Scientist: The target is the bacterial flagellar protein FliS: MQNYTTLNNRRPNMNPYLVKDILEATQQQLVIKLYDLAIVSCKKHELRKTNNAIQALIDALNFEEENASQIATGLFKLYKYCQDQMRNSNYPIVVRILSELRESWVSVFNNN

The starting binder is a nanobody: EVQLVESGGGLVQAGGSLRLSCVASGIDFSSAVLAWYRQPPGNERDWVATILLSMTFYADSVKGRFTVSRDNAKNTLYLQMNSLEPEDTATYYCWDDEDSIWGQGTLVTVSS

Predicted complex (target, then binder):
């Protein structure tokens, strides 16, 4: 999500792949860990754990990013839908949606 | 004043194809979380597919055979069903998550 990258206006003479890997890894690992927590807890039918993990994904949305406002709104609606489905014990819907979103994030992170 | 009207159901032979439509009114269609569910005779309503923006999600039982799509200019949600099996026999409903509204349903009967 995220990304306000760059309060740092200066570019030190560093290996670009090293800098990118460090920044992407911390962001990737956080987002991916939240998805994994939600998916695992959903498979165990754990409503509070699942919806708390999804809430953390909601809270991480940044509606101020350019070009991202429609996507952030869409993710917000989809995360809320998943929380509602958990309250209705519709666990397979939540697993499917979160798993496919997770893979989309992995794809984006790997193609940078 | 929110309405969802399904159509396109009918009798079709196994292996055949059918396209269902759901015309929506009174909602912000282009940003809605919309879904198809089905209720086989004598059974509970099962999730089939969900769409938001360009993101689509499918139940395992229909993945690869069914395609959900929408036409924002016509406020219409579609379900293209291919390679139909007798187990696909059900009343199909569209669902608008934000308003928690079902359509009246359209019956699909797949004969052997």
């Amino acid at each position: 999500m995220q990304n306000y990258t760059t309060l740092n206006n200066r570019r030190p003479n560093m290996n670009p792949y090293l800098v990118k890997d460090i920044l992407e890894a911390t962001q990737q690992q956080l987002v991916i860990k939240l998805y994994d927590l939600a998916i695992v807890s959903c498979k165990k039918h754990e409503l509070r754990k699942t919806n708390n993990a999804i809430q953390a994904l909601i809270d991480a949305l940044n509606f101020e990013e350019e070009n991202a406002s429609q996507i952030a709104t869409g993710l917000f609606k989809l995360y809320k839908y998943c929380q509602d489905q958990m309250r209705n014990s519709n666990y397979p819907i939540v697993v499917r949606i979160l798993s496919e979103l997770r893979e989309s994030w992995v794809s984006v992170f790997n193609n940078n | 004043e929110v309405q969802l009207v399904e159509s396109g159901g009918g009798l079709v032979q196994a292996g055949g194809s059918l396209r269902l439509s759901c015309v929506a009114s009174g909602i912000d269609f282009s940003s809605a979380v919309l879904a198809w569910y089905r209720q086989p005779p004598g059974n509970e309503r099962d999730w089939v597919a969900t769409i938001l923006l360009s993101m689509t999600f499918y139940a395992d039982s229909v993945k690869g055979r069914f395609t959900v799509s929408r036409d924002n200019a016509k406020n219409t949600l579609y379900l293209q069903m291919n390679s139909l099996e007798p187990e696909d026999t059900a009343t199909y409903y569209c669902w608008d998550d934000e308003d928690s509204i079902w359509g009246q349903g359209t019956l699909v009967t797949v004969s052997s």

Numbering runs sequentially along each chain, without an antibody scheme. How does the binder sit?

Colleague: Every structure and binding effect here is computed, not measured. The binder lies against a helical face of FliS. Its CDR2 residues L52, M55 and F57 gather around target L78, while Y37 and T50 hydrogen-bond to target Y81, and framework W47 covers target I93 and R96. Binder E98, D60 and K63 form salt bridges with target K77, R96 and E100, respectively.

Scientist: Does mutating the binder's L to M at position 52 hurt binding?

Colleague: No, it is predicted to help, and this variant becomes the template, our best design so far. Both side chains contact target G74 and L78. Flexible methionine may fit better there, but the contacts don't explain the gain: binder S31 even loses a backbone hydrogen bond to target K77.

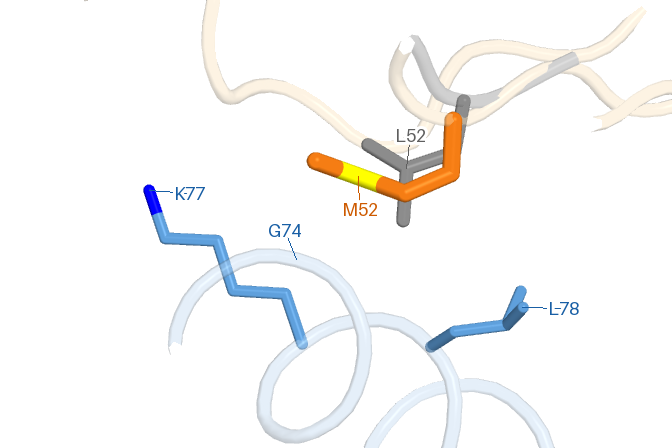
L to M at position 52 near target G74, K77 and L78, with the old side chain gray, the new one orange and target residues blue. These views use one predicted model apiece and draw its polar contacts as dashes; a bond that most other predictions lack is treated as absent in the text.

Scientist: Would S to D at position 31, with M back to L at 52, compromise the hold?

Colleague: Yes, the predicted hold weakens. In CDR1, D31 trades serine's side-chain hydrogen bond to target K77 for a backbone one, gaining no salt bridge. Binder L53 also leaves target Q70. Either mutation could be responsible.

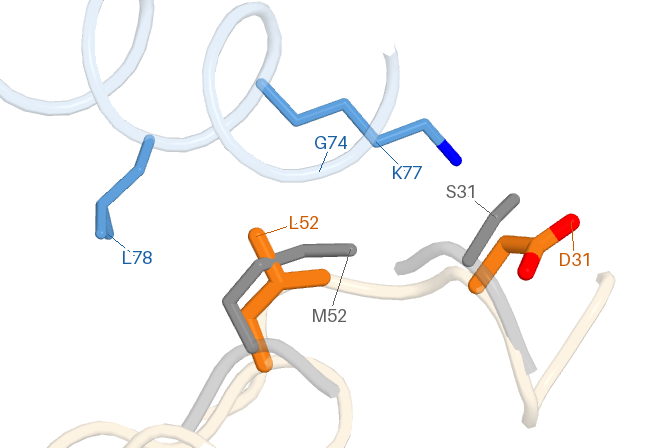
M to L at 52 and S to D at 31, near target G74, K77 and L78.

Scientist: Do V to L at 33, T to F at 50, F to Y at 57 and W to Y at 95 make it stickier?

Colleague: No, it is predicted to be far less sticky, with no reliable placement. Binder V33 and T50 both lie against target Y81, which W95 grazes, so larger residues might crowd it. Four simultaneous mutations leave the cause open.

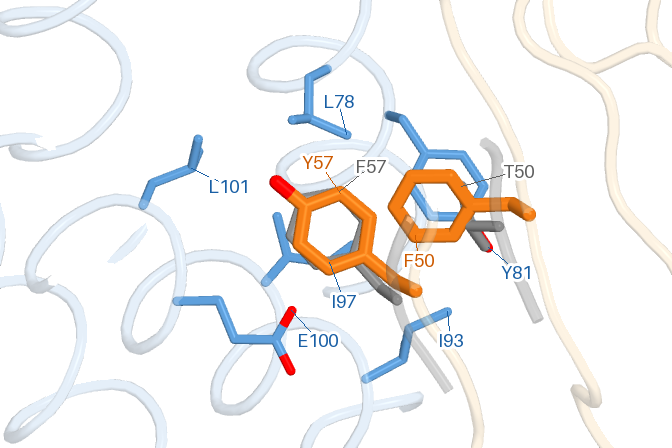
F to Y at 57 and T to F at 50, near target L78, Y81 and I97.

Scientist: Which way does binding move with A to S at 35 and D to Y at 97?

Colleague: Sharply downward in the prediction, and the binding position becomes uncertain. Both sites border target Y81. Replacing CDR3's D97 removes a like charge near target D84, but the added bulk, or serine's polarity, may cost more.

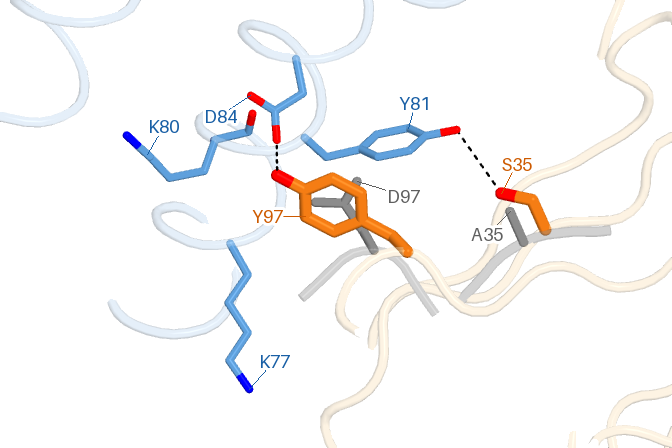
D to Y at 97 and A to S at 35, near target K77, K80, Y81 and D84.

Scientist: Suppose we have S to F at 31, L to A at 34, F to Y at 57 and E to I at 98. Is it a poorer binder?

Colleague: Yes, a much poorer one is expected, without a dependable pose. F31 and I98 cannot make the template's side-chain bonds to target K77. Binder L34 has no lasting target contact, though shrinking it could disturb the fold.

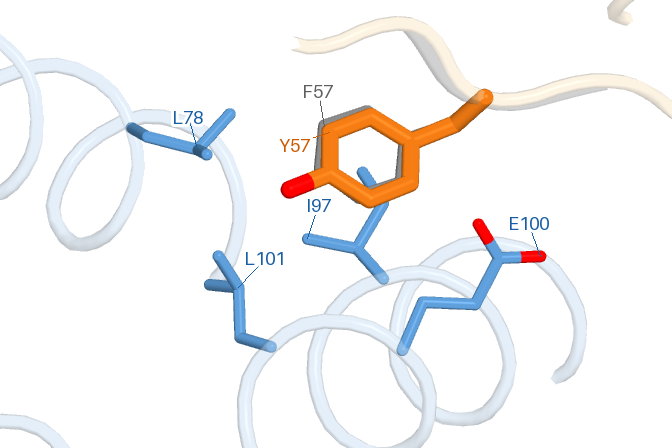
F to Y at 57, overlaid on the earlier pose near target L78, I97, E100 and L101.

Scientist: Does F to Y at position 57 alone retain less affinity than the template?

Colleague: Yes, far less by prediction, and no clear pose emerges. Binder F57 nestles among target L78, I97, E100 and L101. That mostly nonpolar patch probably cannot accommodate an added hydroxyl. This mutation could suffice to explain both earlier variants containing it.

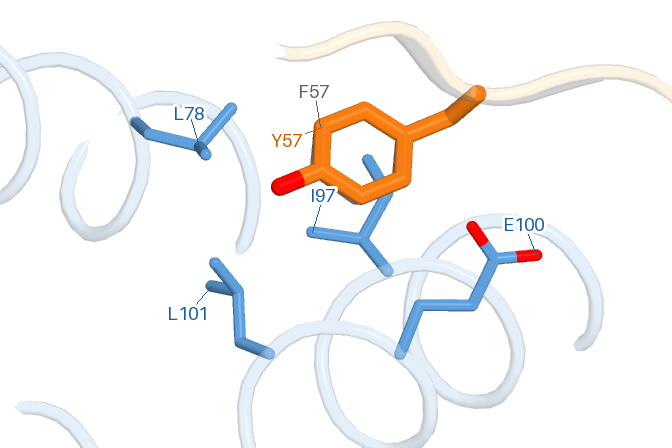
F to Y at 57, laid onto the earlier pose beside target L78, I97, E100 and L101.

Scientist: Do S to T at 31, T to I at 50, F to L at 57 and Y to I at 58 hurt binding?

Colleague: Yes, badly, with no trustworthy placement predicted. Leucine keeps position 57 nonpolar but may underfill the ring's space, while I50 cannot hydrogen-bond to target Y81. Neither effect is isolated.

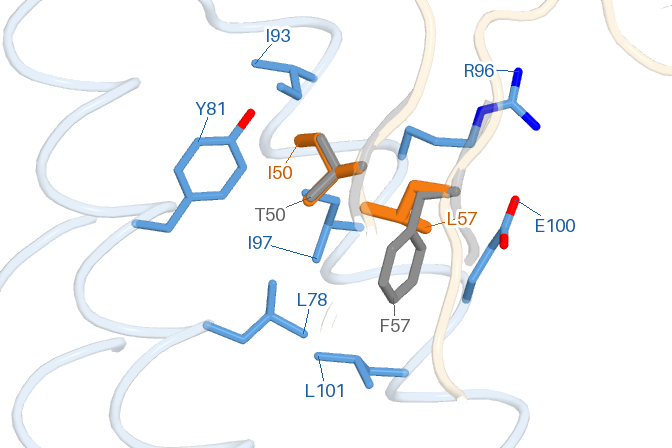
F to L at 57 and T to I at 50, overlaid on the earlier pose near target L78, Y81 and I97.

Scientist: Would L to M at 53 and E to Q at 98 loosen the hold?

Colleague: Unlikely; the predicted hold stays about the same, and so does the template. M53 keeps leucine's contact with target Q70. Q98 replaces the salt bridge to target K77 with a hydrogen bond, suggesting a neutral partner can serve.

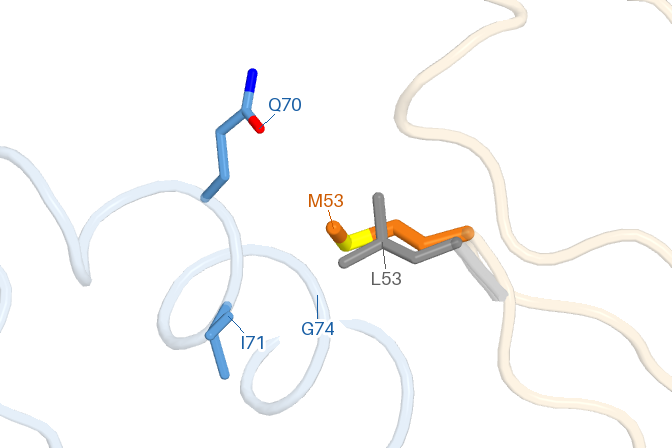
L to M at 53, near target Q70, I71 and G74.

Scientist: Does T to A at position 50 make it stickier?

Colleague: No, predicted binding falls steeply and the pose becomes unreliable. Threonine both presses against target Y81 and hydrogen-bonds to it. Alanine gives up bulk and hydroxyl together, so either could matter.

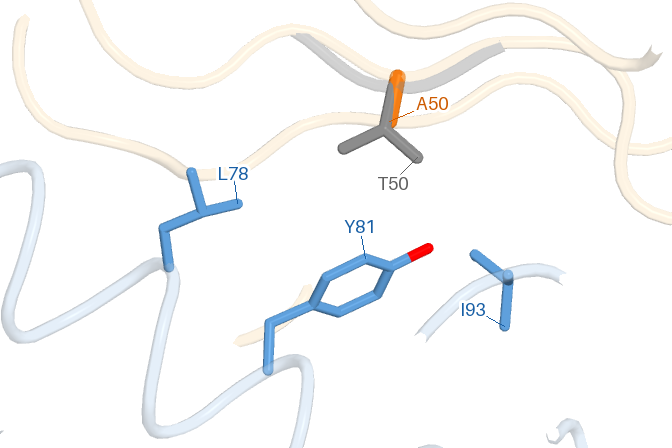
T to A at 50, overlaid on the earlier pose near target L78, Y81 and I93.

Scientist: What direction does binding take with S to N at 31, L to H at 53, T to I at 56 and Y to M at 58?

Colleague: Far downward, as computed, with no settled placement. In the template these residues meet target K77 and Q70 and brush E100 and R96, respectively. Such peripheral contacts don't explain so large a loss.

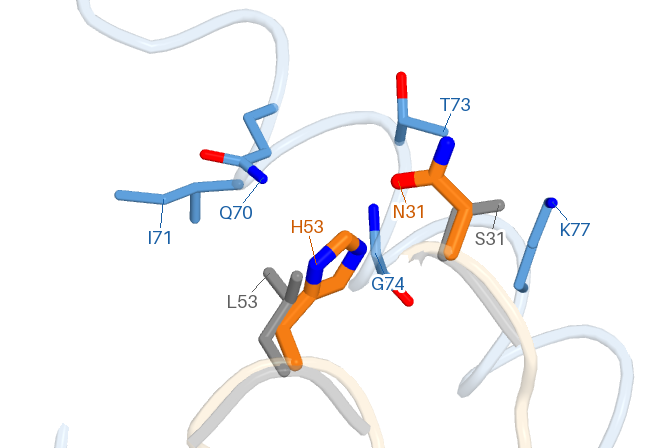
L to H at 53 and S to N at 31, overlaid on the earlier pose near target Q70, G74 and K77.

Scientist: Suppose we combine S to R at 31, V to I at 33, F to Y at 57 and D to E at 97. Is it poorer?

Colleague: Yes, far poorer in the prediction, and its position is unresolved. R31 would bring positive charge near target K77, but tyrosine at 57 is damaging enough alone, so we learn little about the others.

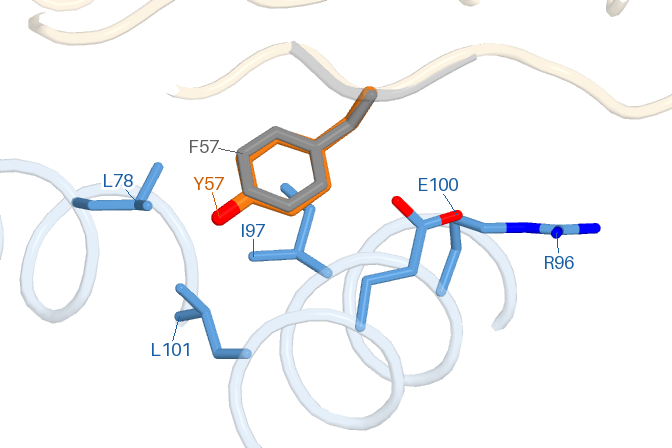
F to Y at 57, overlaid on the earlier pose near target L78, R96, I97, E100 and L101.

Scientist: With A to T at 32 and M to F at 55, does it retain less affinity?

Colleague: No, it is predicted to hold much more, and becomes the template. Where M55 reaches only target L75, F55 spans L75, L78 and L101, and binder M52 now also meets target K77. Position 32 has no steady contact either way. The ring covering three leucines is the likelier cause, though the mutations come together.

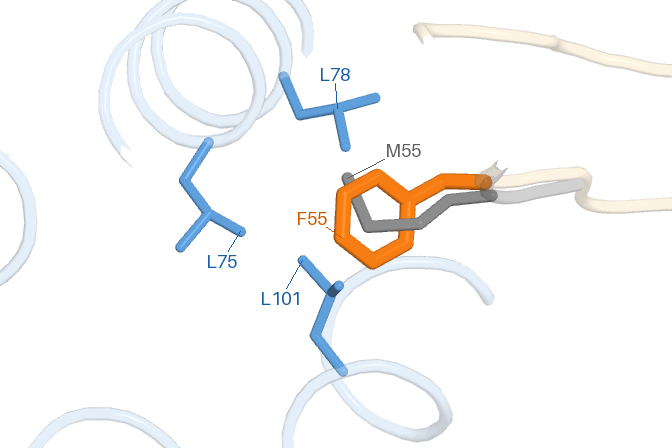
M to F at 55, near target L75, L78 and L101.

Scientist: Do V to L at 33, T to V at 50, L to D at 53 and D to N at 99 hurt binding?

Colleague: No, they are predicted to help, and all four enter the template. L33 keeps target L78 and Y81 but leaves K77. V50 rests against target Y81 without a hydrogen bond, suggesting that alanine's problem there is lost bulk. D53 only skims target Q70 and G74, and N99 makes no steady contact. These contacts don't reveal the source of the gain.

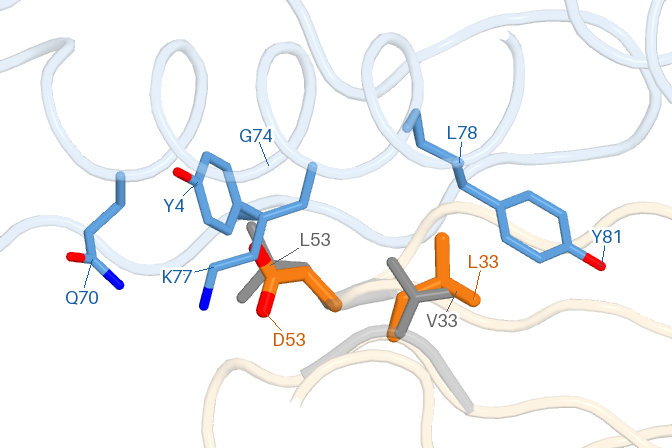
V to L at 33 and L to D at 53, with the old binder overlaid on the new pose near target Q70, G74, L78 and Y81.

Scientist: Would L to H at 33 and W to F at 95 compromise the hold?

Colleague: Yes, severely by prediction, leaving no convincing pose. Polar histidine may suit target L78 and Y81 poorly. Binder W95 only grazes that tyrosine, but could support the binder's own structure.

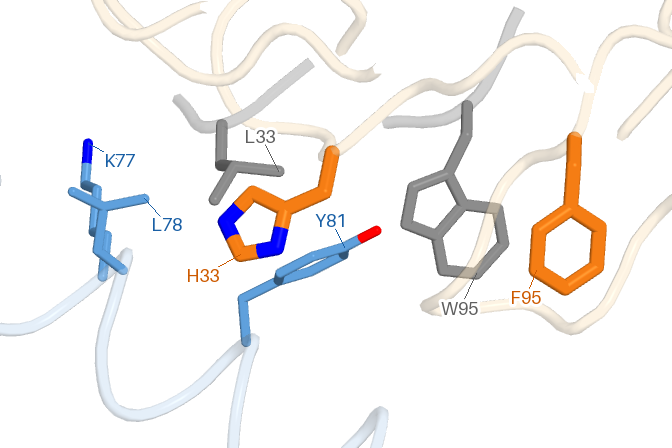
L to H at 33 and W to F at 95, near target K77, L78 and Y81.

Scientist: Do F to E at 57 and Y to D at 58 make it stickier?

Colleague: No, far less sticky, with no firm placement computed. D58 might attract target R96, but E57 would put a charge into the nonpolar patch, beside negatively charged target E100.

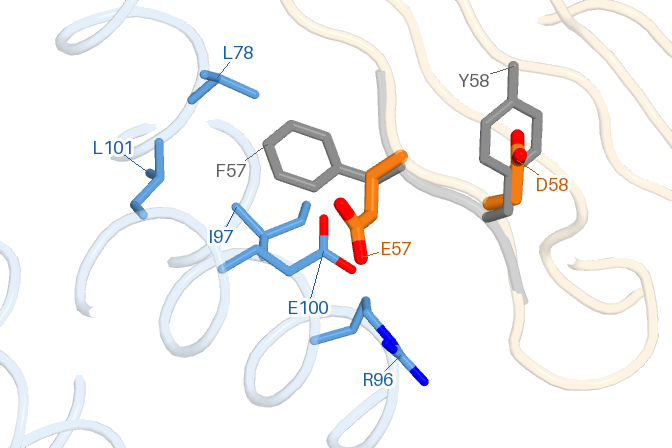
F to E at 57 and Y to D at 58, overlaid on the earlier pose near target L78, R96, I97 and E100.

Scientist: Which way does binding go with S to I at 31, T to V at 32, T to I at 56 and D to Y at 97?

Colleague: Steeply downward in the prediction. Y97 keeps its contact with target Y81 and gains hydrogen bonds to target D84 and the K80 backbone, while the other three keep their contacts. Yet the pose shifts, so the new bonds may come at the expense of overall fit.

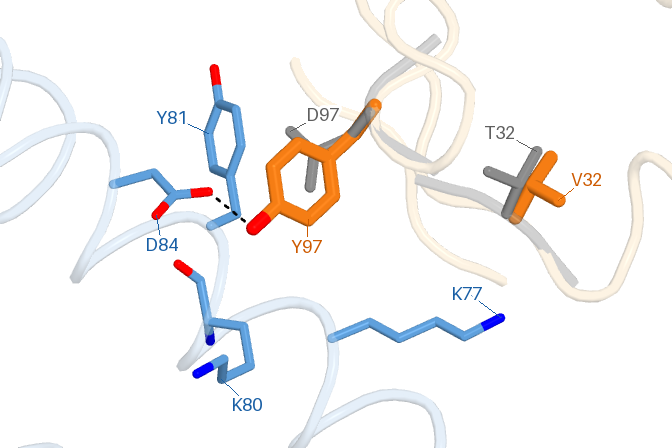
D to Y at 97 and T to V at 32, near target K77, K80, Y81 and D84.

Scientist: Suppose we change D to Q at position 53. Is it a poorer binder?

Colleague: No, it is expected to be about as good, and the template keeps D53. Glutamine lies closer against target Q70 and hydrogen-bonds to its backbone. At this edge, that bond may merely replace one to water.

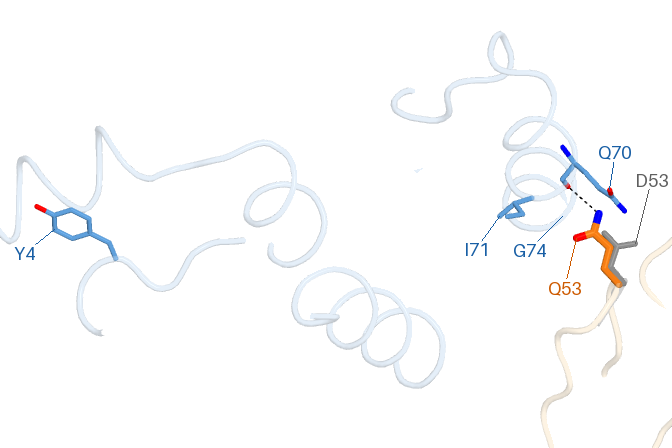
D to Q at 53, near target Y4, Q70, I71 and G74.

Scientist: With V to G at 50, S to N at 54, F to H at 55 and Y to K at 58, is less affinity retained?

Colleague: Yes, far less is predicted, and the placement is doubtful. G50 removes the side chain against target Y81, H55 puts polarity among the target's leucines, and K58 could repel target R96. Their shares can't be separated.

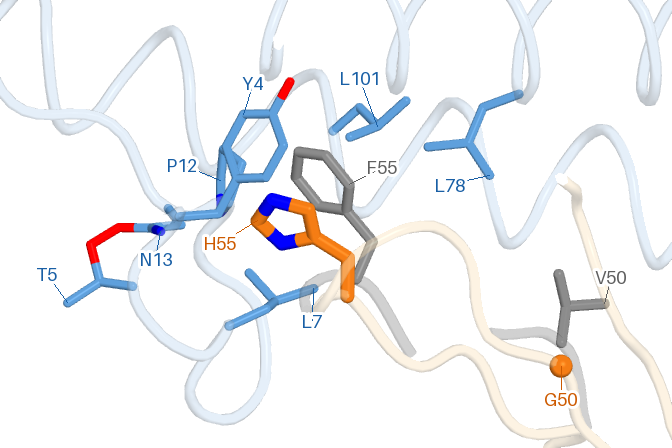
F to H at 55 and V to G at 50, overlaid on the earlier pose near target Y4, L7, L78 and L101.

Scientist: Which design is best overall?

Colleague: The template carrying T32, L33, V50, M52, D53, F55 and N99, with a confidently modelled interface and far better predicted binding than the start: EVQLVESGGGLVQAGGSLRLSCVASGIDFSSTLLAWYRQPPGNERDWVAVIMDSFTFYADSVKGRFTVSRDNAKNTLYLQMNSLEPEDTATYYCWDDENSIWGQGTLVTVSS

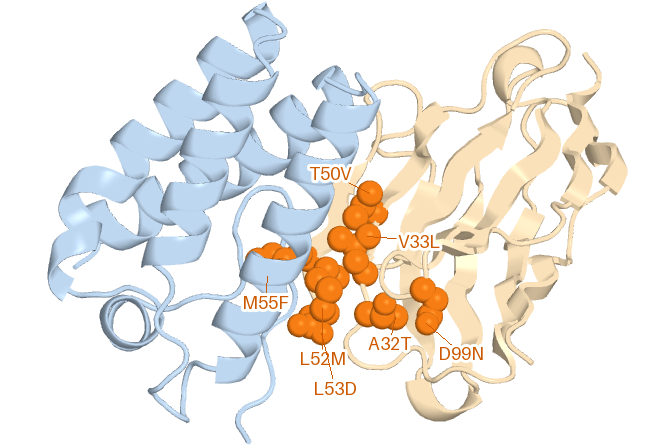
The final complex, with the target pale blue, the binder pale orange and side chains that differ from the start as orange spheres.

Scientist: So what does this target want?

Colleague: The predictions favor nonpolar cover over target L75, L78, I97 and L101, from phenylalanines at binder positions 55 and 57, with methionine at 52. Around target Y81 they favor leucine at 33 and a small branched residue at 50, alongside Y37's hydrogen bond. Binder W47 and the salt bridges to target K77, R96 and E100 persist, though position 98 appears to accept glutamine and position 53 tolerates several side chains.

They disfavor tyrosine at 57 and alanine at 50, each damaging alone. Histidine at 33 or 55, leucine or glutamate at 57, and tyrosine at 97 also look risky, though the evidence comes only from combined mutations.